Our target is a glycosyltransferase from Bacillaceae, or possibly one domain of it, and the binder is a nanobody: a single antibody domain of 126 residues that reaches out with three variable loops, CDR1, CDR2 and CDR3. Both chains are numbered straight through from their first residue, so antibody numbering schemes don't apply.

The target reads: MPKIDEGLAQHDDLISILIPLRNEERNVPGLVQSLKELHDQNIEVLFLDDHSSDQTYNLLTELTKDRKNFHVRKGKPLPANWVGKVHACHQLSALAKGDYLFL

The starting nanobody reads: QVQLVESGGGLVQAGGSLRLSCAASGNIRSDDDIGWYRQTPGSQRELVATIGGDLDSGAGNTNYVDSVKGRFTISGDNAKNTVYLQMSSLKPEDTAVYYCNLLRKIGSSRIFRIYWGQGTQVTVSS

The predicted pose of the binder on its target:
């Protein structure tokens, strides 16, 4: 679990870990395994597949299906004038249930 | 701590207008991000529009989803610590509970505190 700098989080607080990804198929297995090893915190993990053209979405879905607190969503199409990472972060914040977000 | 209170919802006929308000209990900082979201029963909450926390600049930092572009306008009044959503040309599909939120950076650039309002109902009749 990443440390919450300047610590406003309480031990009961839900932390939503928000992970927008685009075309990261090579990194997904290691990332998911590292997140599964976080077991001391009240967390949810929200992956947003931001229009990947590779196996990112398929790998995310397969590797997270055994964890109820891991969620995978596809991003909605980007408006032409939006920077993709900023739009994905706003989509993820809409889905987060936690009071603190780690991006 | 920031508390957010939405108001201005109600029942309106299709083609009508409403103005929603999101009043913050504390100062809105220039590096905060404020958004309007909506949710129908059985669906996930969806983004509608965002505005950067420098409300007086107005010019630089509004964004809209395609379904509301040209019909909705997000704006703010820094003196009142309030963000608005002016909704025009309302459709039955806009019926939802509307929420505002505020994202505030905490120390490092990777951690945010998120505050949500309790929501205000908008119902658009055909």
């Amino acid at each position: 679990m990443p440390k919450i700098d300047e610590g406003l989080a309480q031990h009961d607080d839900l932390i939503s870990i928000l992970i927008p990804l685009r075309n990261e198929e090579r990194n997904v297995p290691g990332l998911v395994q590292s997140l599964k090893e976080l077991h001391d915190q009240n967390i949810e993990v929200l992956f947003l597949d931001d229009h990947s053209s590779d196996q990112t979405y398929n790998l995310l879905t397969e590797l997270t299906k055994d964890r109820k607190n891991f969620h995978v969503r596809k991003g909605k199409p980007l408006p032409a004038n939006w920077v993709g990472k900023v739009h994905a972060c706003h989509q993820l914040s809409a889905l987060a249930k936690g009071d603190y977000l780690f991006l | 701590q920031v508390q957010l209170v939405e108001s201005g919802g109600g029942l309106v006929q299709a083609g009508g207008s409403l103005r929603l308000s999101c009043a913050a209990s504390g100062n809105i900082r220039s590096d905060d991000d404020i958004g309007w979201y909506r949710q129908t029963p059985g669906s996930q909450r969806e983004l509608v529009a965002t505005i950067g926390g420098d409300l007086d600049s107005g010019a630089g930092n509004t964004n809209y989803v395609d379904s509301v572009k040209g019909r909705f306008t997000i704006s703010g009044d820094n003196a009142k610590n309030t963000v608005y959503l002016q909704m025009s040309s309302l459709k039955p599909e806009d019926t939802a509970v509307y929420y505002c939120n505020l994202l505030r950076k905490i120390g490092s650039s990777r951690i945010f505190r998120i505050y949500w309002g309790q929501g205000t109902q908008v119902t658009v009749s055909s």

Treat each verdict on binding below as a prediction that rests on a modelled interface; the structures are computed too, and nothing here has been measured. Whether any of these designs binds in a test tube is unknown.

How does the starting design sit? Its CDR3 lies along the end of the target chain, trading backbone-to-backbone hydrogen bonds: binder Arg110 with target Leu103, Phe112 with Leu101, and Ile114 with Asp99. The side chains of binder Arg110 and Arg113 add hydrogen bonds to the target's backbone at Leu103 and Asp99. Beside this, the nanobody's framework leans on a target helix and the loop before it: Tyr37 hydrogen-bonds to Ser93 and touches Ala94, Leu47 rests on Trp82 and His90, and Trp116 covers Ala94. We change one binder residue per step, always on the best design so far, which we call the template. Try to guess each answer before you read it.

Is the Phe112→Arg variant predicted to be a poorer binder of the target than the template? No, about an equivalent one, so the template stays as it is. Phe112 sits in CDR3, where it pairs with target Leu101 through its backbone and rests its ring on Leu103. Arg keeps the pairing but loses the Leu103 contact, while binder Asn101 picks up a hydrogen bond to Ser93. Perhaps the loss and the gain roughly cancel.

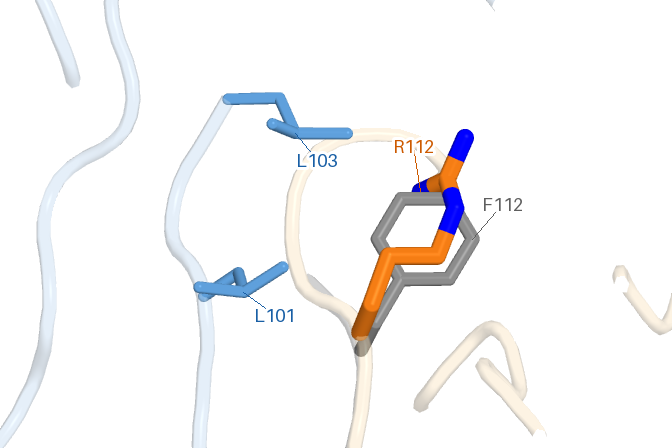
Phe112→Arg beside target Leu101 and Leu103, with the old side chain in gray, the new one in orange and the target's residues in blue. Only one of the repeated predictions is pictured each time, with dashes for its possible hydrogen bonds; a bond that most other predictions lack is treated as absent in the text.

Would Ile111→Met tighten or loosen the predicted grip on the target? Tighten it, and the mutation joins the template. This CDR3 residue starts out touching target Ile4 and Phe102; Met keeps only Phe102. The contact list, then, doesn't explain the gain. One inference is that Met, longer and unbranched but still greasy, simply suits this oily patch better.

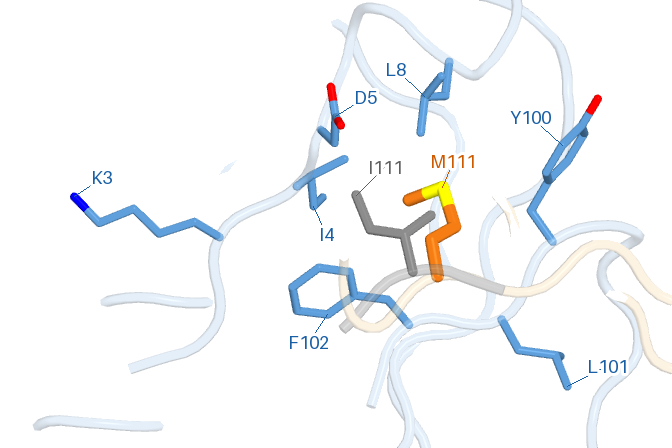
Ile111→Met in CDR3, near target Ile4, Tyr100 and Phe102.

Before I put Arg113→Thr on the order sheet, tell me: is it expected to hurt binding to the target? Yes, predicted binding suffers, and the template keeps its Arg. In CDR3, Arg113 hydrogen-bonds through its side chain to the backbone of target Asp99 and lies against Asp99 and Tyr100. With Thr, the model finds no placement it can trust, so there are no new contacts to compare. Thr is shorter and uncharged, which probably costs the attraction to acidic Asp99.

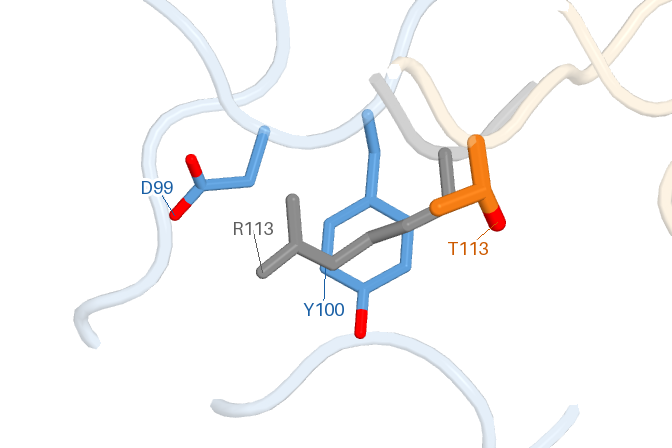
Arg113→Thr, shown with target Asp99 and Tyr100.

Could you kindly advise me whether Phe112→Arg, now tried beside Met111, weakens or strengthens the computed grip of this binder on the target? Strengthens it, and Arg112 enters the template. Phe112 pairs with Leu101 and touches Cys89 and Leu103. Arg keeps the pairing and, unlike in the first attempt, also keeps Leu103; Cys89 is let go, and neighbouring Arg113 drops its hydrogen bond to Asp99. A long side chain that can still lie along Leu103 may be what helps, though the tally of contacts actually shrinks.

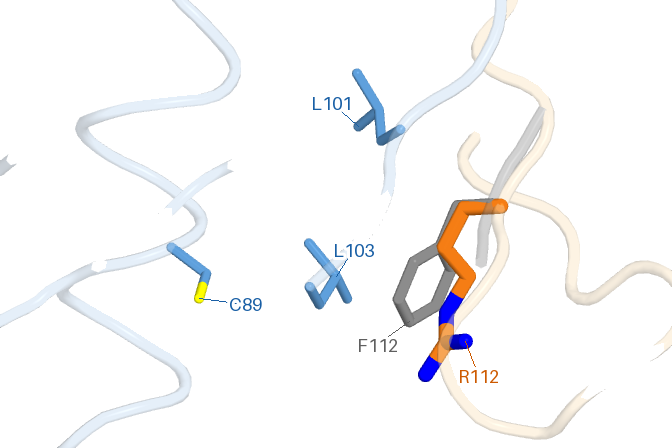
Phe112→Arg on the Met111 template, with target Cys89, Leu101 and Leu103.

I only have budget for variants predicted to improve binding. Does Arg110→Ile qualify? It doesn't; predicted binding falls a long way, and the template is unchanged. Arg110, in CDR3, touches target Phe102 and holds Leu103 twice, by backbone pairing and by a side-chain hydrogen bond to Leu103's backbone. The Ile version has no pose worth trusting. Ile cannot make that side-chain hydrogen bond and carries no charge, a likely reason for the drop.

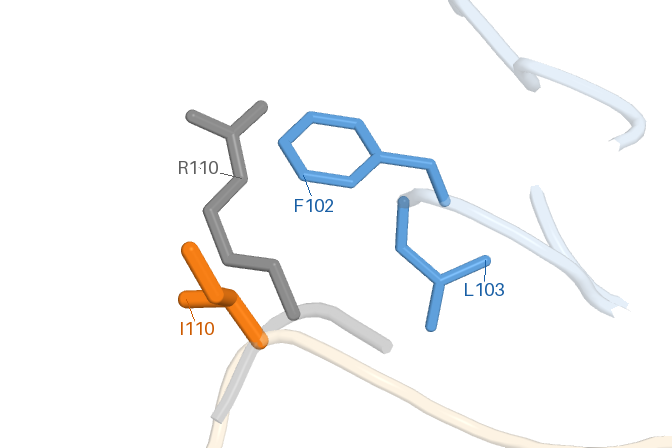
Arg110→Ile laid onto the earlier design's pose, near target Phe102 and Leu103.

How would you describe the impact of Ile106→Leu on predicted binding? Negligible, most likely, so Ile stays in the template. This CDR3 residue touches target Gly7 and Tyr100, and Leu holds on to Tyr100 alone. The two side chains are equally greasy and the same size, so a small effect is no surprise.

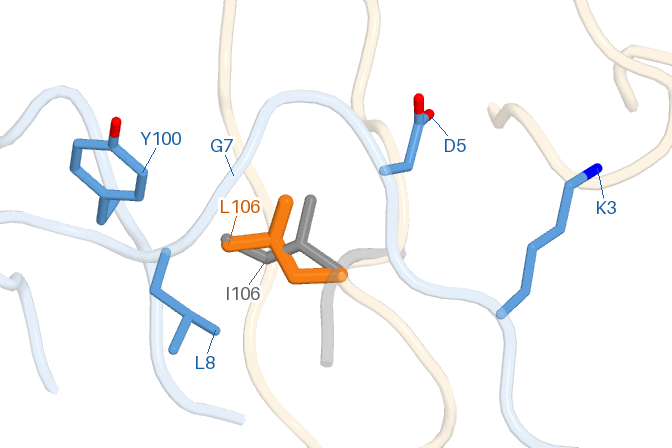
Ile106→Leu in CDR3, near target Gly7, Leu8 and Tyr100.

Is the Ile114→Ala variant predicted to be a poorer binder of the target than the template? No, roughly an equivalent one, and the template doesn't move. Ile114, near the end of CDR3, pairs with the backbone of Asp99 and rests on Asp99 and Leu101. Ala keeps the pairing and the Leu101 contact, losing only the side chain's touch on Asp99. Here, the model seems to ask little of the larger side chain.

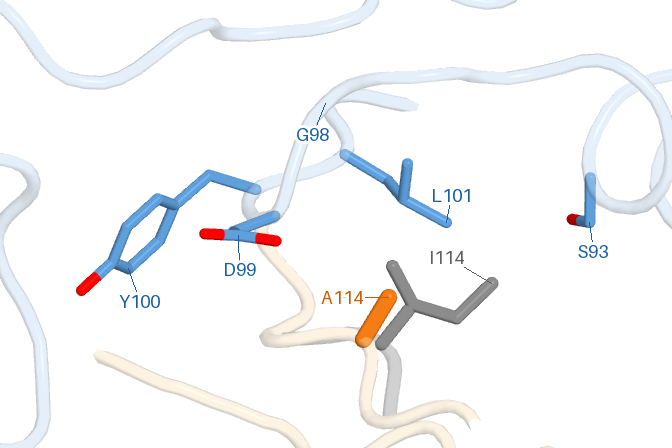
Ile114→Ala with target Asp99, Tyr100 and Leu101.

Would Asn101→Gln tighten or loosen the predicted grip on the target? Tighten it, and Gln101 joins the template. At this point in CDR3, Asn has no lasting contact with the target, whereas Gln hydrogen-bonds to Ser93 on the helix. Elsewhere, framework Lys69 gains a hydrogen bond to the backbone of Ala80. Gln carries the same amide as Asn on a longer arm, so the extra reach is a fair guess at the cause.

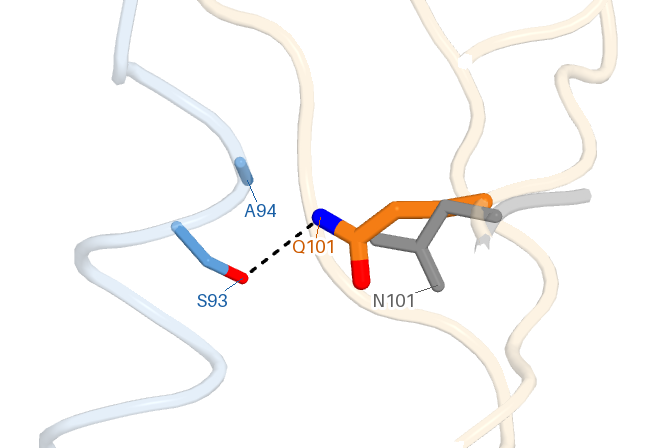
Asn101→Gln next to target Ser93 and Ala94.

Before I put Arg110→Leu on the order sheet, tell me: is it expected to hurt binding to the target? Yes, and badly, so Arg110 stays. This time there is a pose to read. Leu keeps the backbone pairing with Leu103 and the contact with Phe102, and even touches Leu103 with its side chain. Several contacts farther away disappear, including Asp66 on Pro79 and Lys69 to Ala80, though Asn63 gains a hydrogen bond to Trp82. With the local contacts mostly intact, the missing positive charge is the plainest suspect, but that is inference.

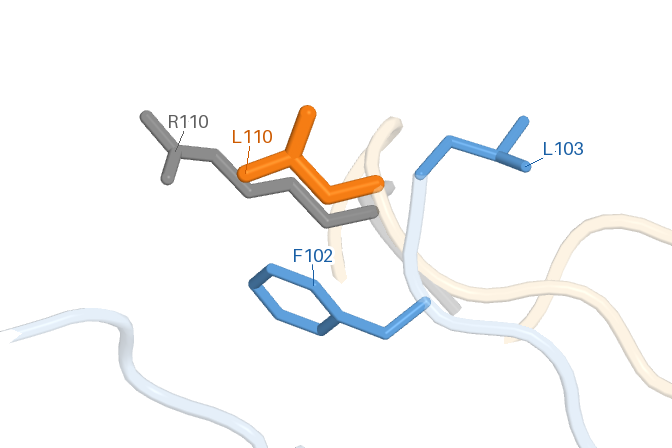
Arg110→Leu between target Phe102 and Leu103.

Could you kindly advise me whether Arg110→Ile, retried now that Gln101 is in place, weakens or strengthens the computed grip of this binder on the target? Weakens it, again by a large margin, and the template holds. Ile keeps Arg's contact with Phe102 and its backbone pairing with Leu103. Framework contacts from Gln44 to Arg73 and from Arg45 to the backbone of Ala94 go missing. As with Leu, a greasy side chain fills the spot without replacing Arg's charge.

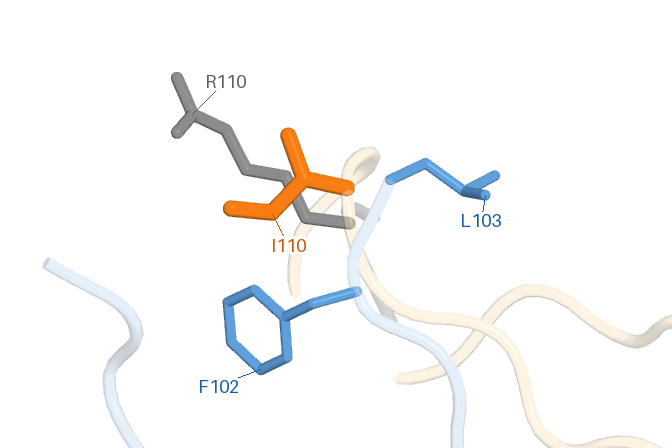
Arg110→Ile on the Gln101 template, with target Phe102 and Leu103.

I only have budget for variants predicted to improve binding. Does Ile106→Leu, retried on this same template, qualify? It qualifies; predicted binding goes up, and Leu106 is carried forward. Leu gives up target Leu8 and keeps Tyr100. The additions lie elsewhere: Thr50 now touches Trp82, Asp56 touches Val86, and Ile114 touches Tyr100. Since the same swap was neutral before Gln101 arrived, its benefit seems to depend on the surroundings.

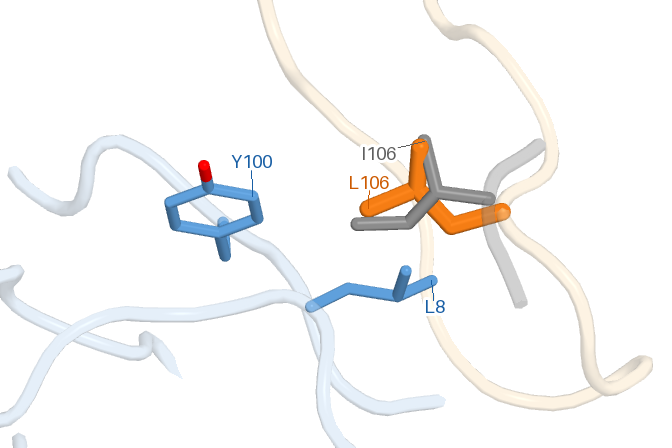
Ile106→Leu on the Gln101 template, near target Leu8 and Tyr100.

How would you describe the impact of Ser108→Gln on predicted binding? Negligible, most likely, and Ser stays in the template. Residue 108 is in CDR3 but has no steady contact with the target, either as Ser or as Gln. A longer polar side chain that finds no partner would be expected to change little.

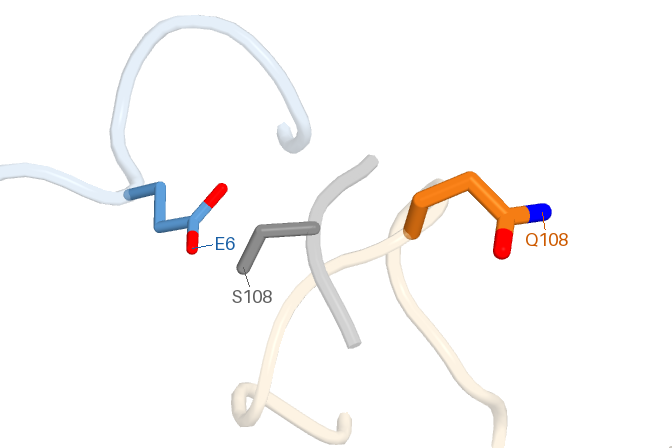
Ser108→Gln, with target Glu6 the nearest residue drawn.

Is the Leu55→His variant predicted to be a poorer binder of the target than the template? Yes, a poorer one, so Leu55 remains. In CDR2, Leu55 rests on target His90; the new His has no steady contact at all. Asp56 also lets go of Val86, and Ile114 of Tyr100. Trading a greasy side chain for a more polar one probably costs the contact with His90.

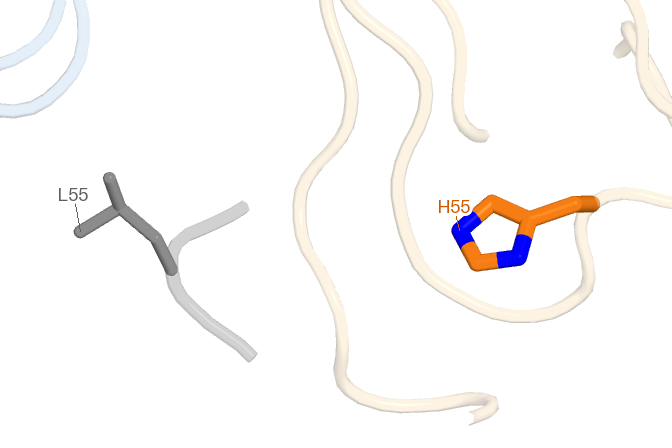
Leu55→His in CDR2, the old binder laid onto the new pose, with no target residue close enough to draw.

Would Ile34→Val tighten or loosen the predicted grip on the target? Loosen it, and the template is kept. Ile34, in CDR1, doesn't touch the target before or after, so any effect must be indirect. Three contacts vanish elsewhere: Leu55 with His90, Asp56 with Val86, and Ile114 with Tyr100. Val is slightly smaller, and the loss of bulk may disturb how the loops rest on one another.

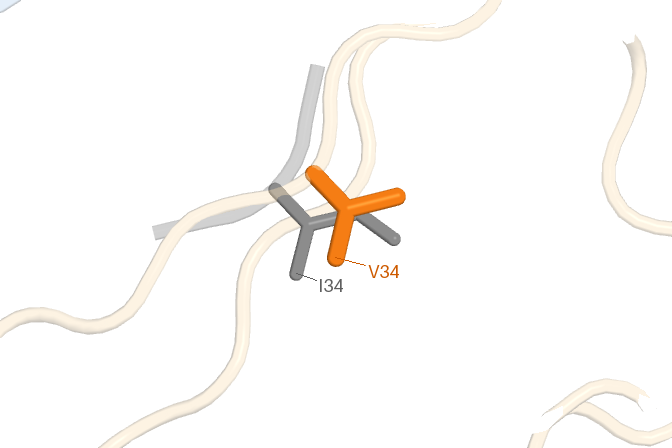
Ile34→Val in CDR1, with no target residue close enough to draw.

Before I put Asp31→Thr on the order sheet, tell me: is it expected to hurt binding to the target? Yes, predicted binding suffers, and Asp31 stays. This is another CDR1 residue without a target contact of its own, and the same three contacts from Leu55, Asp56 and Ile114 are lost. The mutation removes a negative charge, but the contacts don't show why that should matter.

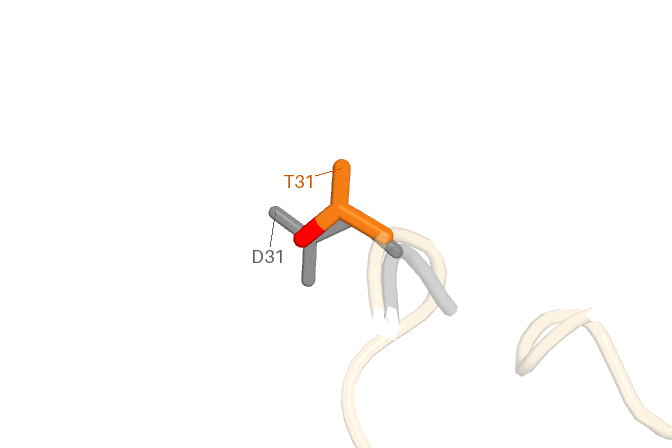
Asp31→Thr in CDR1, with no target residue close enough to draw.

Could you kindly advise me whether Ile114→Ala, tried once more now that Gln101 and Leu106 are in place, weakens or strengthens the computed grip of this binder on the target? Weakens it this time, so Ile114 is retained. Ile now touches Tyr100 as well as Asp99 and Leu101; Ala keeps the backbone pairing with Asp99 but touches only Leu101. Leu55 and Asp56 also lose their contacts, while Arg113 gains one with Asp99. The small Ala probably has more to lose here because Ile has more to hold.

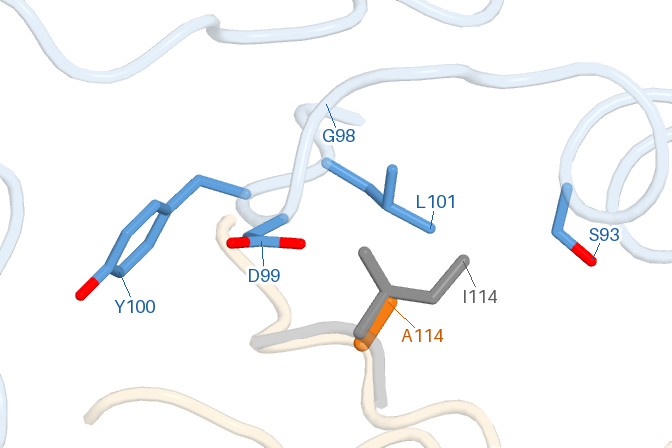
Ile114→Ala on the Leu106 template, with target Asp99, Tyr100 and Leu101.

I only have budget for variants predicted to improve binding. Does Arg110→Ser qualify? It doesn't; predicted binding drops sharply, and Arg110 stands. Ser keeps the backbone pairing with Leu103 and touches both Phe102 and Leu103, but Arg's side-chain hydrogen bond to the backbone of Leu103 is gone. Ser109 and Met111 gain contacts with Glu6, while Asp56 and Ile114 lose theirs with Val86 and Tyr100. Ser is polar but short and uncharged, so polarity alone doesn't seem to be enough.

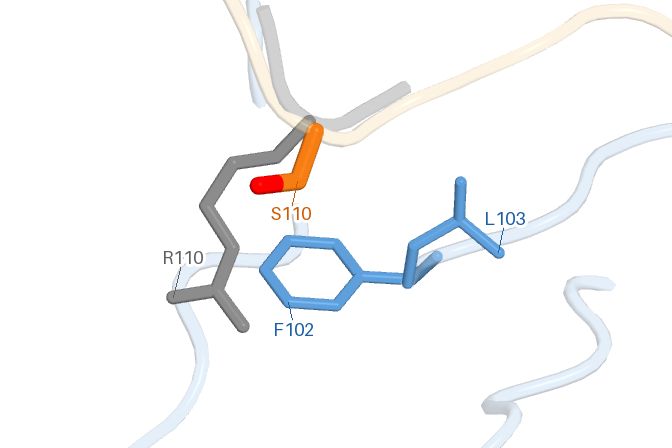
Arg110→Ser beside target Phe102 and Leu103.

That was the last step. The best design overall is the template with Ile111→Met, Phe112→Arg, Asn101→Gln and Ile106→Leu, and it is predicted to bind far better than the starting one.

The final nanobody reads: QVQLVESGGGLVQAGGSLRLSCAASGNIRSDDDIGWYRQTPGSQRELVATIGGDLDSGAGNTNYVDSVKGRFTISGDNAKNTVYLQMSSLKPEDTAVYYCQLLRKLGSSRMRRIYWGQGTQVTVSS

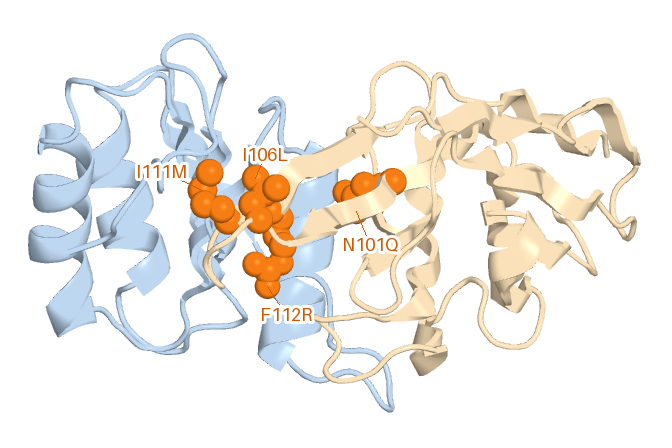
The whole final complex, target in pale blue and binder in pale orange, with the side chains that differ from the start as orange spheres.

What, then, does this target want from a binder? The predictions favor a CDR3 that pairs, backbone to backbone, with target Asp99, Leu101 and Leu103. Within it, position 110 matters most: it wants Arg, and Ile, Leu and Ser all cost a great deal even where the pairing survives. Position 113 also favors Arg, near acidic Asp99, though only Thr was tried against it. Position 112 accepts Arg in place of Phe, with a benefit seen only once Met111 is there. Positions 111 and 106 want greasy side chains facing the Tyr100 and Phe102 stretch, with Met and Leu favored, although Leu106 helps only in the later template. Ile114 is worth keeping there too, since Ala goes from harmless to harmful as the design changes.

Toward the helix, a long amide at position 101 is favored for reaching Ser93, and a greasy Leu at 55 for resting on His90. Framework residues such as Tyr37, Leu47 and Trp116 also line this side, but no step tests them. Avoid trimming or recharging CDR1 at 34 and 31 just because those residues don't touch the target: both changes tried there are predicted to hurt. Position 108 looks indifferent to the one swap tried. And retest a neutral mutation when its neighbours change, because three of them here are judged differently the second time.